Fitting a nanobody to an SRPBCC family protein

How does a binder grip a stretch of beta sheet where greasy side chains lie among charged ones? It must cover the hydrophobic groups without stranding the charges away from water or a partner. That was the problem posed by our target, an SRPBCC family protein from Moraxellaceae.

The target sequence: MATITIQQRFAQSPEQVFAVLGTHAGLGACFAPLQVTRVQDSADTHYPDGVGSVRKMGIGSVTPLYEQVTEYEPNKFIEYVLINNPLIKHHVGRLIFTPAGTGTLLNYTIELEGKVPGSAPIILAGLKVGIVQGLKKLAKTL

The starting nanobody: DVQLQASGGGSVQAGGSLRLSCVASQNIISKYGMGWYRQVPGSQRERVALILGGVTNYAGSVEGRFTISRDNAKNSIYLQMNNLKPEDSAVYYCRADPKRTYWGQGTQVTVSS

Co-folded model of the target and the binder:
């Protein structure tokens, strides 16, 4: 069992930051070359990327991953889980958007427990590097 | 699988307080992010509060009124609910892994006006 926490400050409001990170397509654009496609809509037609939606994620010909949104509070909170991966015992990703003056403090946490002993810290270390770089770039260009 | 049992529900008048408890069958409270969720019949289950290492998070509808805490020695989390409103009436559940399909029986909270 391993956990990473990433904090990123944005000058923009929670609404502005959420407009990007609250969509599967926006998430994909933040973390190029990651390819992200929504493959299942939420039952809430107002928020097709909301609860129940599924994103397919991959890079080139590498076997894709699928993540399902389990909680979606616009401008405040997203929770998602990895699905259809028999090598993972537990995985939860959470994005917490908190107003900070006129800007936003993002807390991004990922929990991972894999079936291969010792693999989770290594996987999360790689994810942390990519996520930190993507969020820093977004904060500069948003 | 780890068993989680929520308790402490009951009936209270609006403005009152309740404290919910959740006990895990295994020593998981320090390892996983833990959460309280609630459901009204016919609605989707909604997040109420999370405790994630050193970070807590609350749904907007309960912020300032509810407090999540944990006791690693007792392998438990708690939800202190103050200034309760009729719209807080629901079955409350505790959870470590949100993708699991069985949530248990939960504990009923009923707030009368």
């Amino acid at each position: 069992m391993a956990t990473i926490t990433i904090q990123q400050r944005f000058a923009q409001s929670p609404e502005q930051v959420f407009a990007v990170l609250g969509t599967h397509a926006g998430l994909g654009a933040c973390f190029a070359p990651l390819q992200v496609t929504r493959v299942q809509d939420s039952a809430d037609t107002h928020y097709p990327d909301g609860v129940g939606s599924v994103r397919k994620m991959g890079i080139g010909s590498v076997t894709p991953l699928y993540e399902q949104v389990t909680e979606y509070e616009p401008n405040k909170f997203i929770e998602y889980v990895l699905i259809n991966n028999p090598l993972i015992k537990h995985h939860v990703g959470r994005l917490i958007f908190t107003p900070a003056g006129t800007g936003t403090l993002l807390n991004y946490t990922i929990e991972l427990e894999g079936k291969v002993p010792g693999s989770a810290p290594i996987i999360l270390a790689g994810l942390k590097v990519g996520i930190v770089q993507g969020l820093k770039k977004l904060a500069k260009t948003l | 699988d780890v068993q989680l049992q929520a308790s402490g529900g009951g009936s209270v008048q609006a403005g009152g307080s309740l404290r919910l408890s959740c006990v895990a069958s295994q020593n998981i409270i320090s390892k996983y992010g833990m959460g309280w969720y609630r459901q009204v019949p016919g609605s989707q289950r909604e997040r109420v509060a999370l405790i994630l290492g050193g970070v807590t998070n609350y749904a907007g509808s309960v912020e300032g009124r509810f407090t999540i805490s944990r006791d690693n020695a007792k392998n438990s989390i708690y939800l202190q609910m103050n200034n309760l409103k009729p719209e807080d009436s629901a079955v409350y559940y505790c959870r470590a892994d949100p993708k699991r399909t069985y949530w248990g029986q939960g504990t009923q909270v009923t707030v009368s006006s």

Every structure and binding outcome here was a computational prediction, and none came from an assay. A script chose the replacements, always making them on the best design so far. Residues were numbered sequentially along each chain, without an antibody numbering scheme.

1. The predicted binding outcome for L52F/P98S, compared with the starting design, was a large loss. In the binder, L52 of CDR2 had rested against target R94, and P98 of CDR3 against target E79 and V92. The mutant could not be placed reliably, so its contacts were unknown, and neither replacement could be blamed alone.

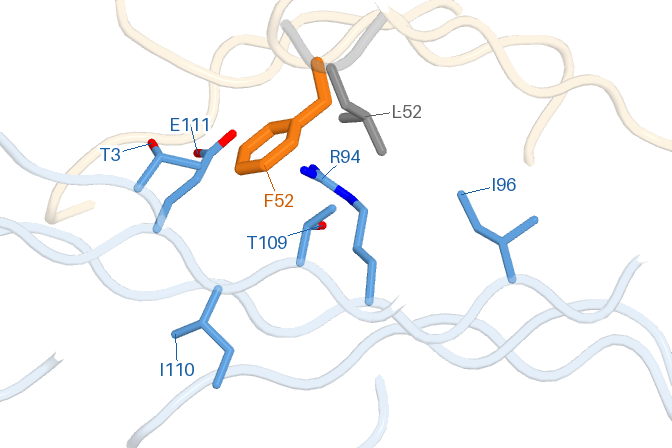
L52F laid onto the earlier pose, with the old side chain gray, the new one orange, and target residues, including R94 and T109, blue. Throughout, dashed lines are the polar contacts of just the one model drawn; some don't hold up in repeat predictions, and the text doesn't count them.

2. Computationally, the binder carrying D97E bound far less favorably than the starting design. Binder D97 had touched target H90; with glutamate, no trustworthy arrangement emerged. Since the charge was unchanged, the extra methylene may have been more than this part of CDR3 could accommodate.

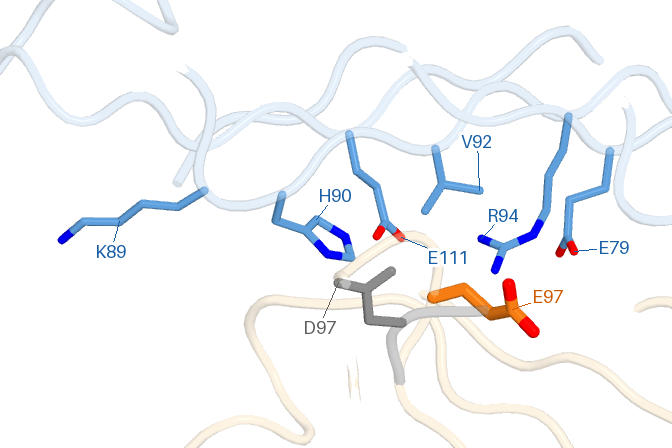
D97E superimposed on the earlier pose, near target H90, V92 and R94.

3. What G33I/L52F/N57F produced was much weaker predicted binding. The backbone of binder G33 had hydrogen-bonded to target E111, while binder L52 met target R94 and binder N57 met target F77 and I96. Added bulk may have crowded the sheet, but the modelled complex was too uncertain to show where.

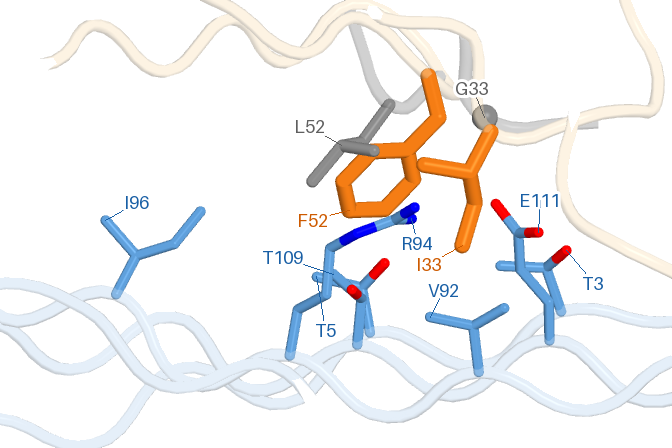
L52F and G33I on the earlier pose, with target R94, T109 and E111.

4. Set against the starting design, D97P/P98F was computed to be negative for binding. The original CDR3 pair had covered target H90, E79 and V92, and the mutant found no dependable position. Shifting a proline could have reshaped the loop, though the lost charge and new ring were also suspects.

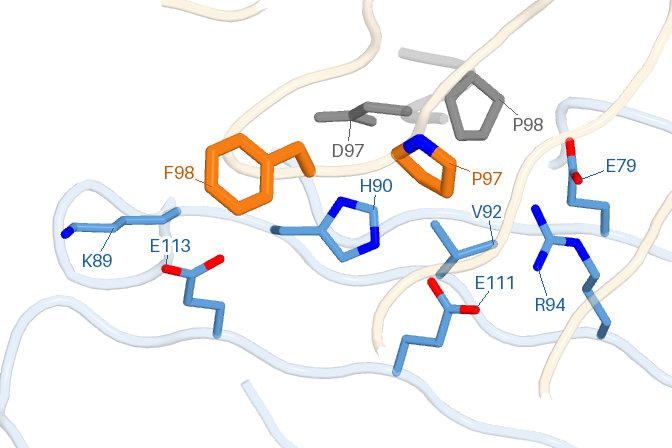
D97P/P98F overlaid on the earlier pose, beside target E79, H90 and V92.

5. For L50F, the predicted outcome relative to the start was a large gain. Leucine at this CDR2 position had contacted target F77 and R94; phenylalanine kept both and reached I96, probably filling out the hydrophobic patch. Elsewhere, binder V55 met target I96, and binder E63 and R95 formed salt bridges with target K76 and E71, respectively, while binder Y32 lost its hydrogen bond to target E113. This mutant became the best design so far.

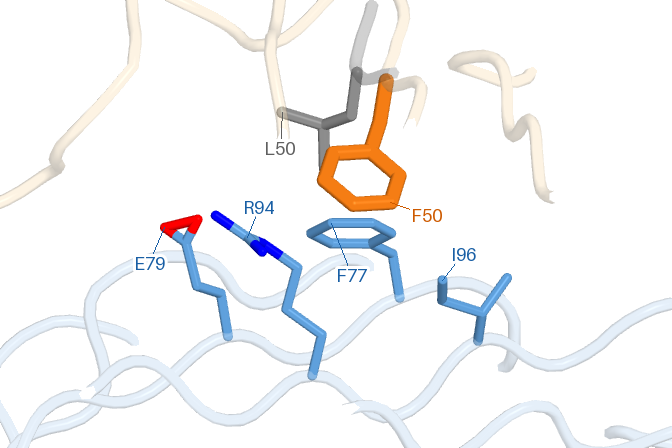
L50F among target F77, E79, R94 and I96.

6. In the calculations, the N57M mutant bound much less well than the best design so far. Binder N57 had lain against target F77 and I96, whereas methionine left the binder's placement unresolved. Despite those hydrophobic neighbors, a longer, nonpolar side chain apparently did not suit the position.

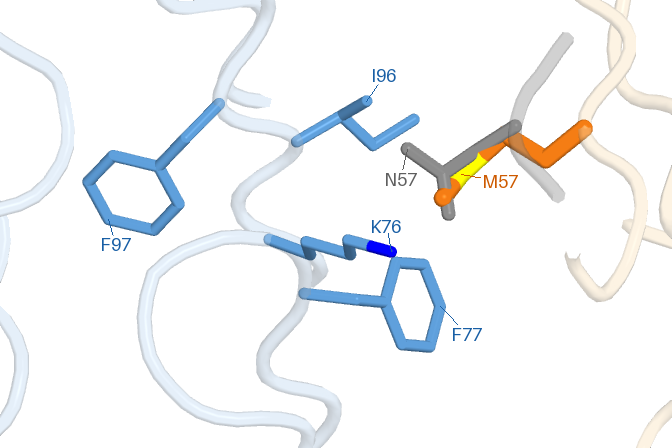
N57M beside target K76, F77 and I96.

7. K99V produced weaker predicted binding. Valine still touched target V81, but lacked the lysine's hydrogen bond to the backbone of target L82. Lysine offers both a hydrocarbon stem and a polar tip, and losing the tip plausibly mattered, although contacts also shifted elsewhere.

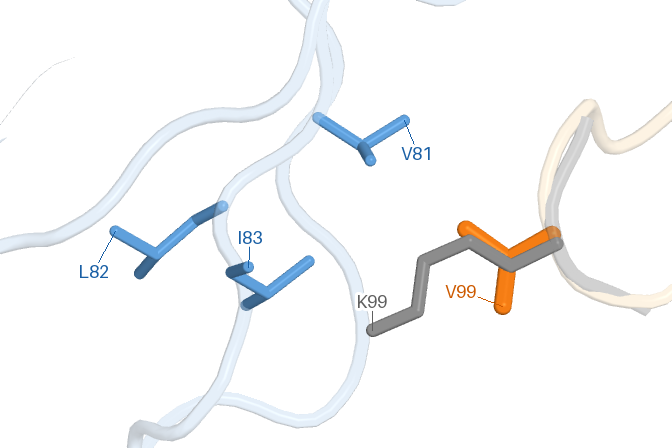
K99V alongside target V81, L82 and I83.

8. Computed against the best design so far, G33W/N57L/D97Q came out strongly negative for binding. Binder G33 and D97 had hydrogen-bonded to target E111 and H90, respectively, and binder N57 had adjoined target F77 and I96. With no credible complex to inspect, the effects could not be separated.

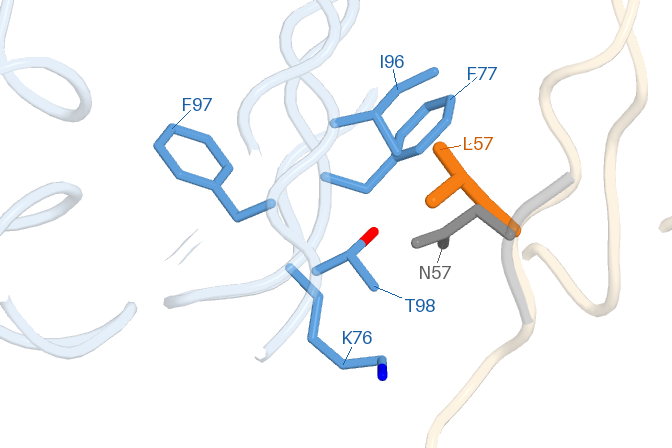
N57L from this mutant, laid onto the earlier pose near target K76, F77 and I96.

9. The predicted outcome for N57L alone was a large loss. Leucine retained the contacts with target F77 and I96, but binder F50 lost target F77, binder V55 lost target I96, and binder G60 lost its backbone hydrogen bond to target E73. New polar contacts with target E71 evidently did not compensate. Leucine seemed to fit at its neighbors' expense.

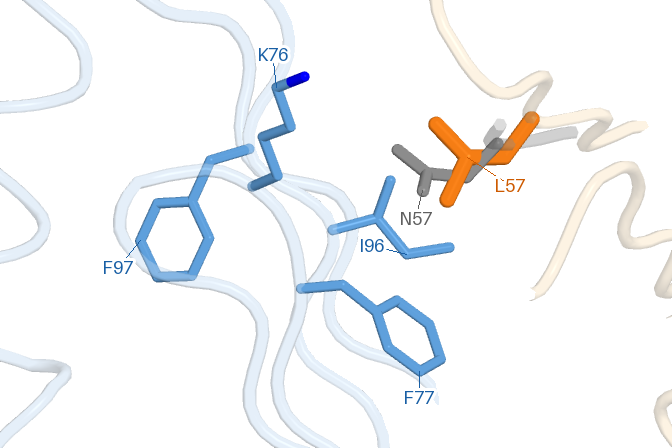
N57L with target K76, F77, I96 and F97.

10. Computationally, the binder carrying Y32K/N57D bound more favorably than the best design so far. Binder D57 kept target I96, gave up F77 and formed a salt bridge with K76, which binder E63 released. In CDR1, position 32 traded target H90 for M1, which binder K31 now touched too. A short acid plausibly suited the nearby lysine better than methionine or leucine had, but neither replacement was tested alone. Both were carried forward.

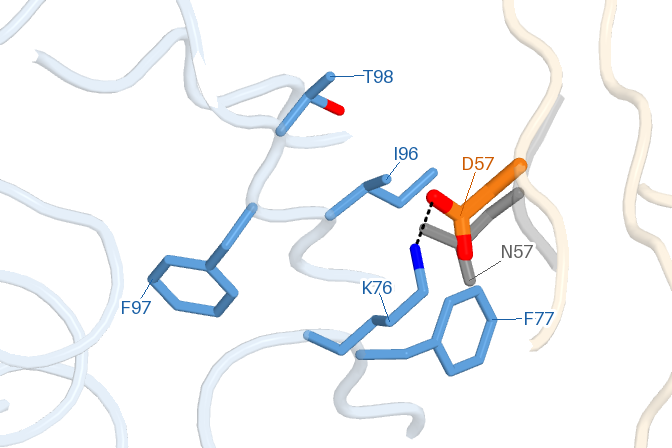
N57D next to target K76, F77 and I96.

11. What K32R/P98R produced was far weaker modelled binding. Binder K32 had touched target M1, and binder P98 had nestled among target T70, E79, V81 and V92. No reliable placement was found for the mutant. Exchanging a compact ring for a long, charged chain may have spoiled that fit, though K32R could have contributed.

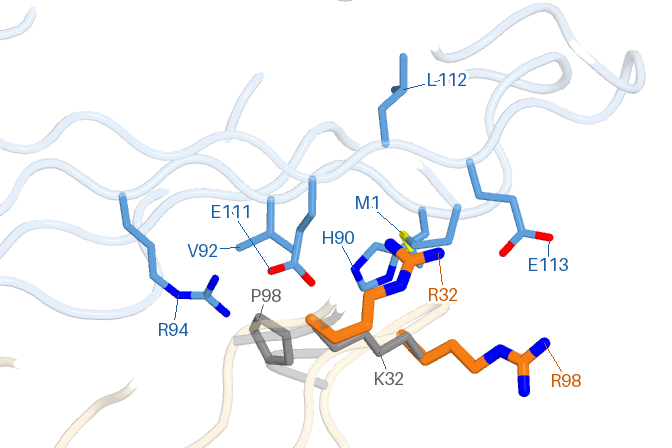
K32R/P98R on the earlier pose, with target M1, H90, V92 and E111.

12. Compared with the best design so far, K31I was computed to be flat for binding. Lysine and isoleucine both leaned on target M1, suggesting that this CDR1 contact did not need a charge. The replacement was not kept.

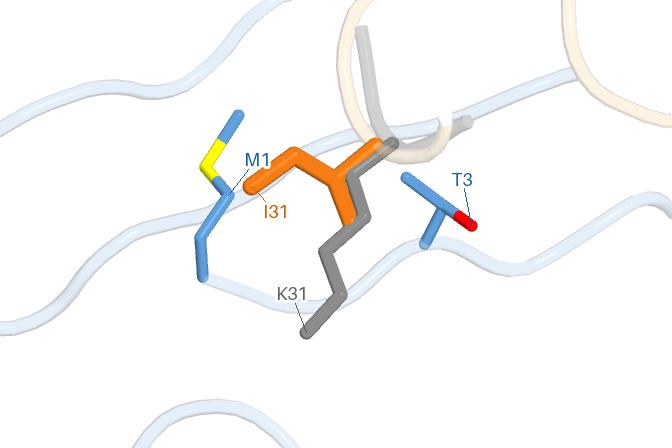
K31I near target M1 and T3.

13. For G33S/F50Q/D57E, the predicted outcome was a large loss. The replacements altered the glycine bonded to target E111, the ring covering target F77, R94 and I96, and the acid paired with target K76. Losing the ring was a reasonable suspect, given L50F, but the mutant's pose was too doubtful to assign a cause.

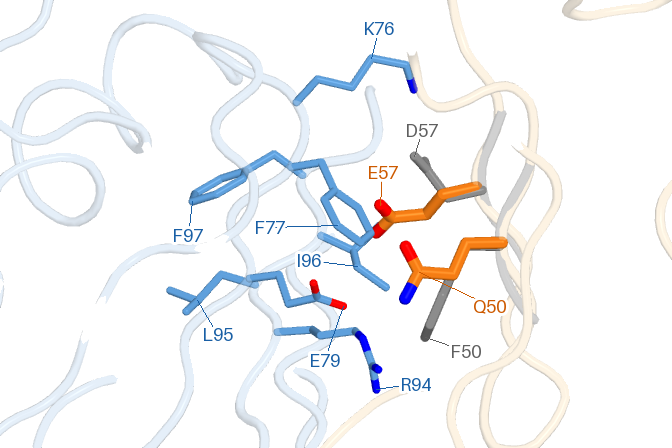
F50Q and D57E overlaid on the earlier pose, with target K76, F77, R94 and I96.

14. In the model, the V55I mutant bound comparably to the best design so far. Valine had touched target N107, and isoleucine also reached T5, while binder Y37 lost its hydrogen bond to target E71. The extra reach brought no evident net benefit, so valine stayed.

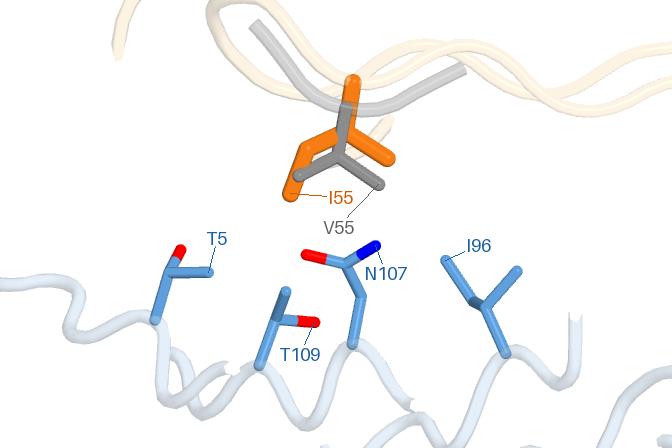
V55I among target T5, I96, N107 and T109.

15. G54D/V55I/Y58E produced tighter predicted binding and was kept. Binder I55 again added target T5 to N107. Position 54 made no lasting target contact before or after, and position 58 kept its backbone hydrogen bond to target K76. Binder R47 gained contact with target E71, and binder D57 settled against target K76, though close to the like charge of E73; binder K31 and Y37 let go of target M1 and E71, respectively. Since V55I alone had been neutral, the acids or the combination presumably mattered, but the contacts did not clearly explain how.

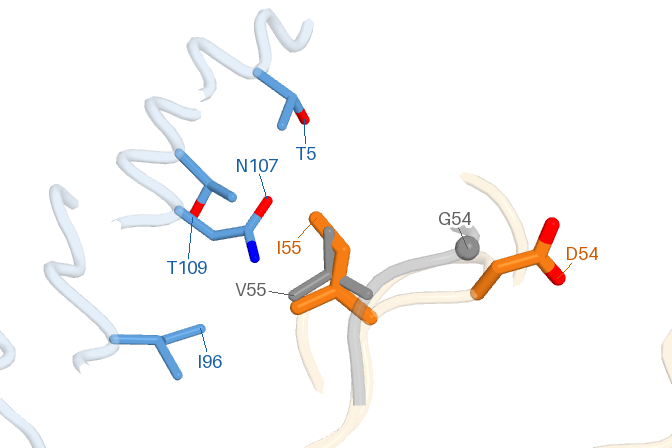
V55I and G54D with target T5, I96, N107 and T109.

The best design overall thus carried Y32K/L50F/G54D/V55I/N57D/Y58E. It was predicted to bind far better than the start, with a confidently modelled interface.

Its sequence: DVQLQASGGGSVQAGGSLRLSCVASQNIISKKGMGWYRQVPGSQRERVAFILGDITDEAGSVEGRFTISRDNAKNSIYLQMNNLKPEDSAVYYCRADPKRTYWGQGTQVTVSS

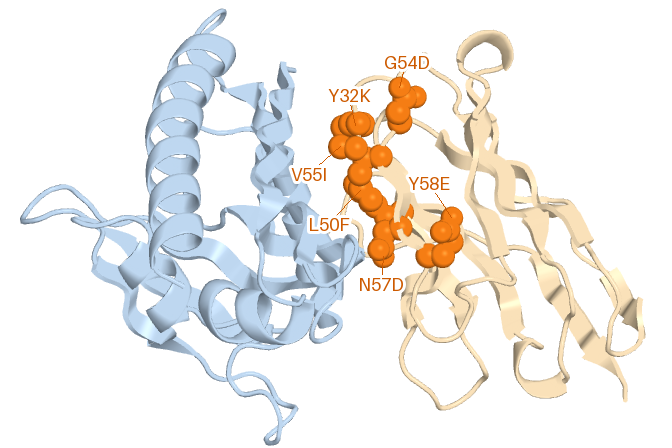
The whole final complex, with the target pale blue, the binder pale orange, and side chains that differ from the start as orange spheres.

So what did this target want? The predictions most clearly favored an aromatic ring at binder position 50, spread over target F77, R94 and I96. They also favored designs with a short acid at binder 57, beside target K76, although that arrived together with Y32K. In CDR3, they preferred aspartate to glutamate at 97, and lysine to valine at 99, where it reached the backbone of target L82. Around these, binder R47, E63 and R95 ended up paired with target E73, K76 and E79, respectively.

The predictions also favored keeping binder G33, L52 and P98, with the caution that these were only ever replaced alongside other residues. Binder positions 31 and 55 were more forgiving, each accepting isoleucine with little change. The things to avoid, on this computed evidence, were methionine or leucine at 57, a longer acid at 97, and loss of the polar tip at 99: a hydrophobic neighbor on the target did not always call for a hydrophobic side chain on the binder.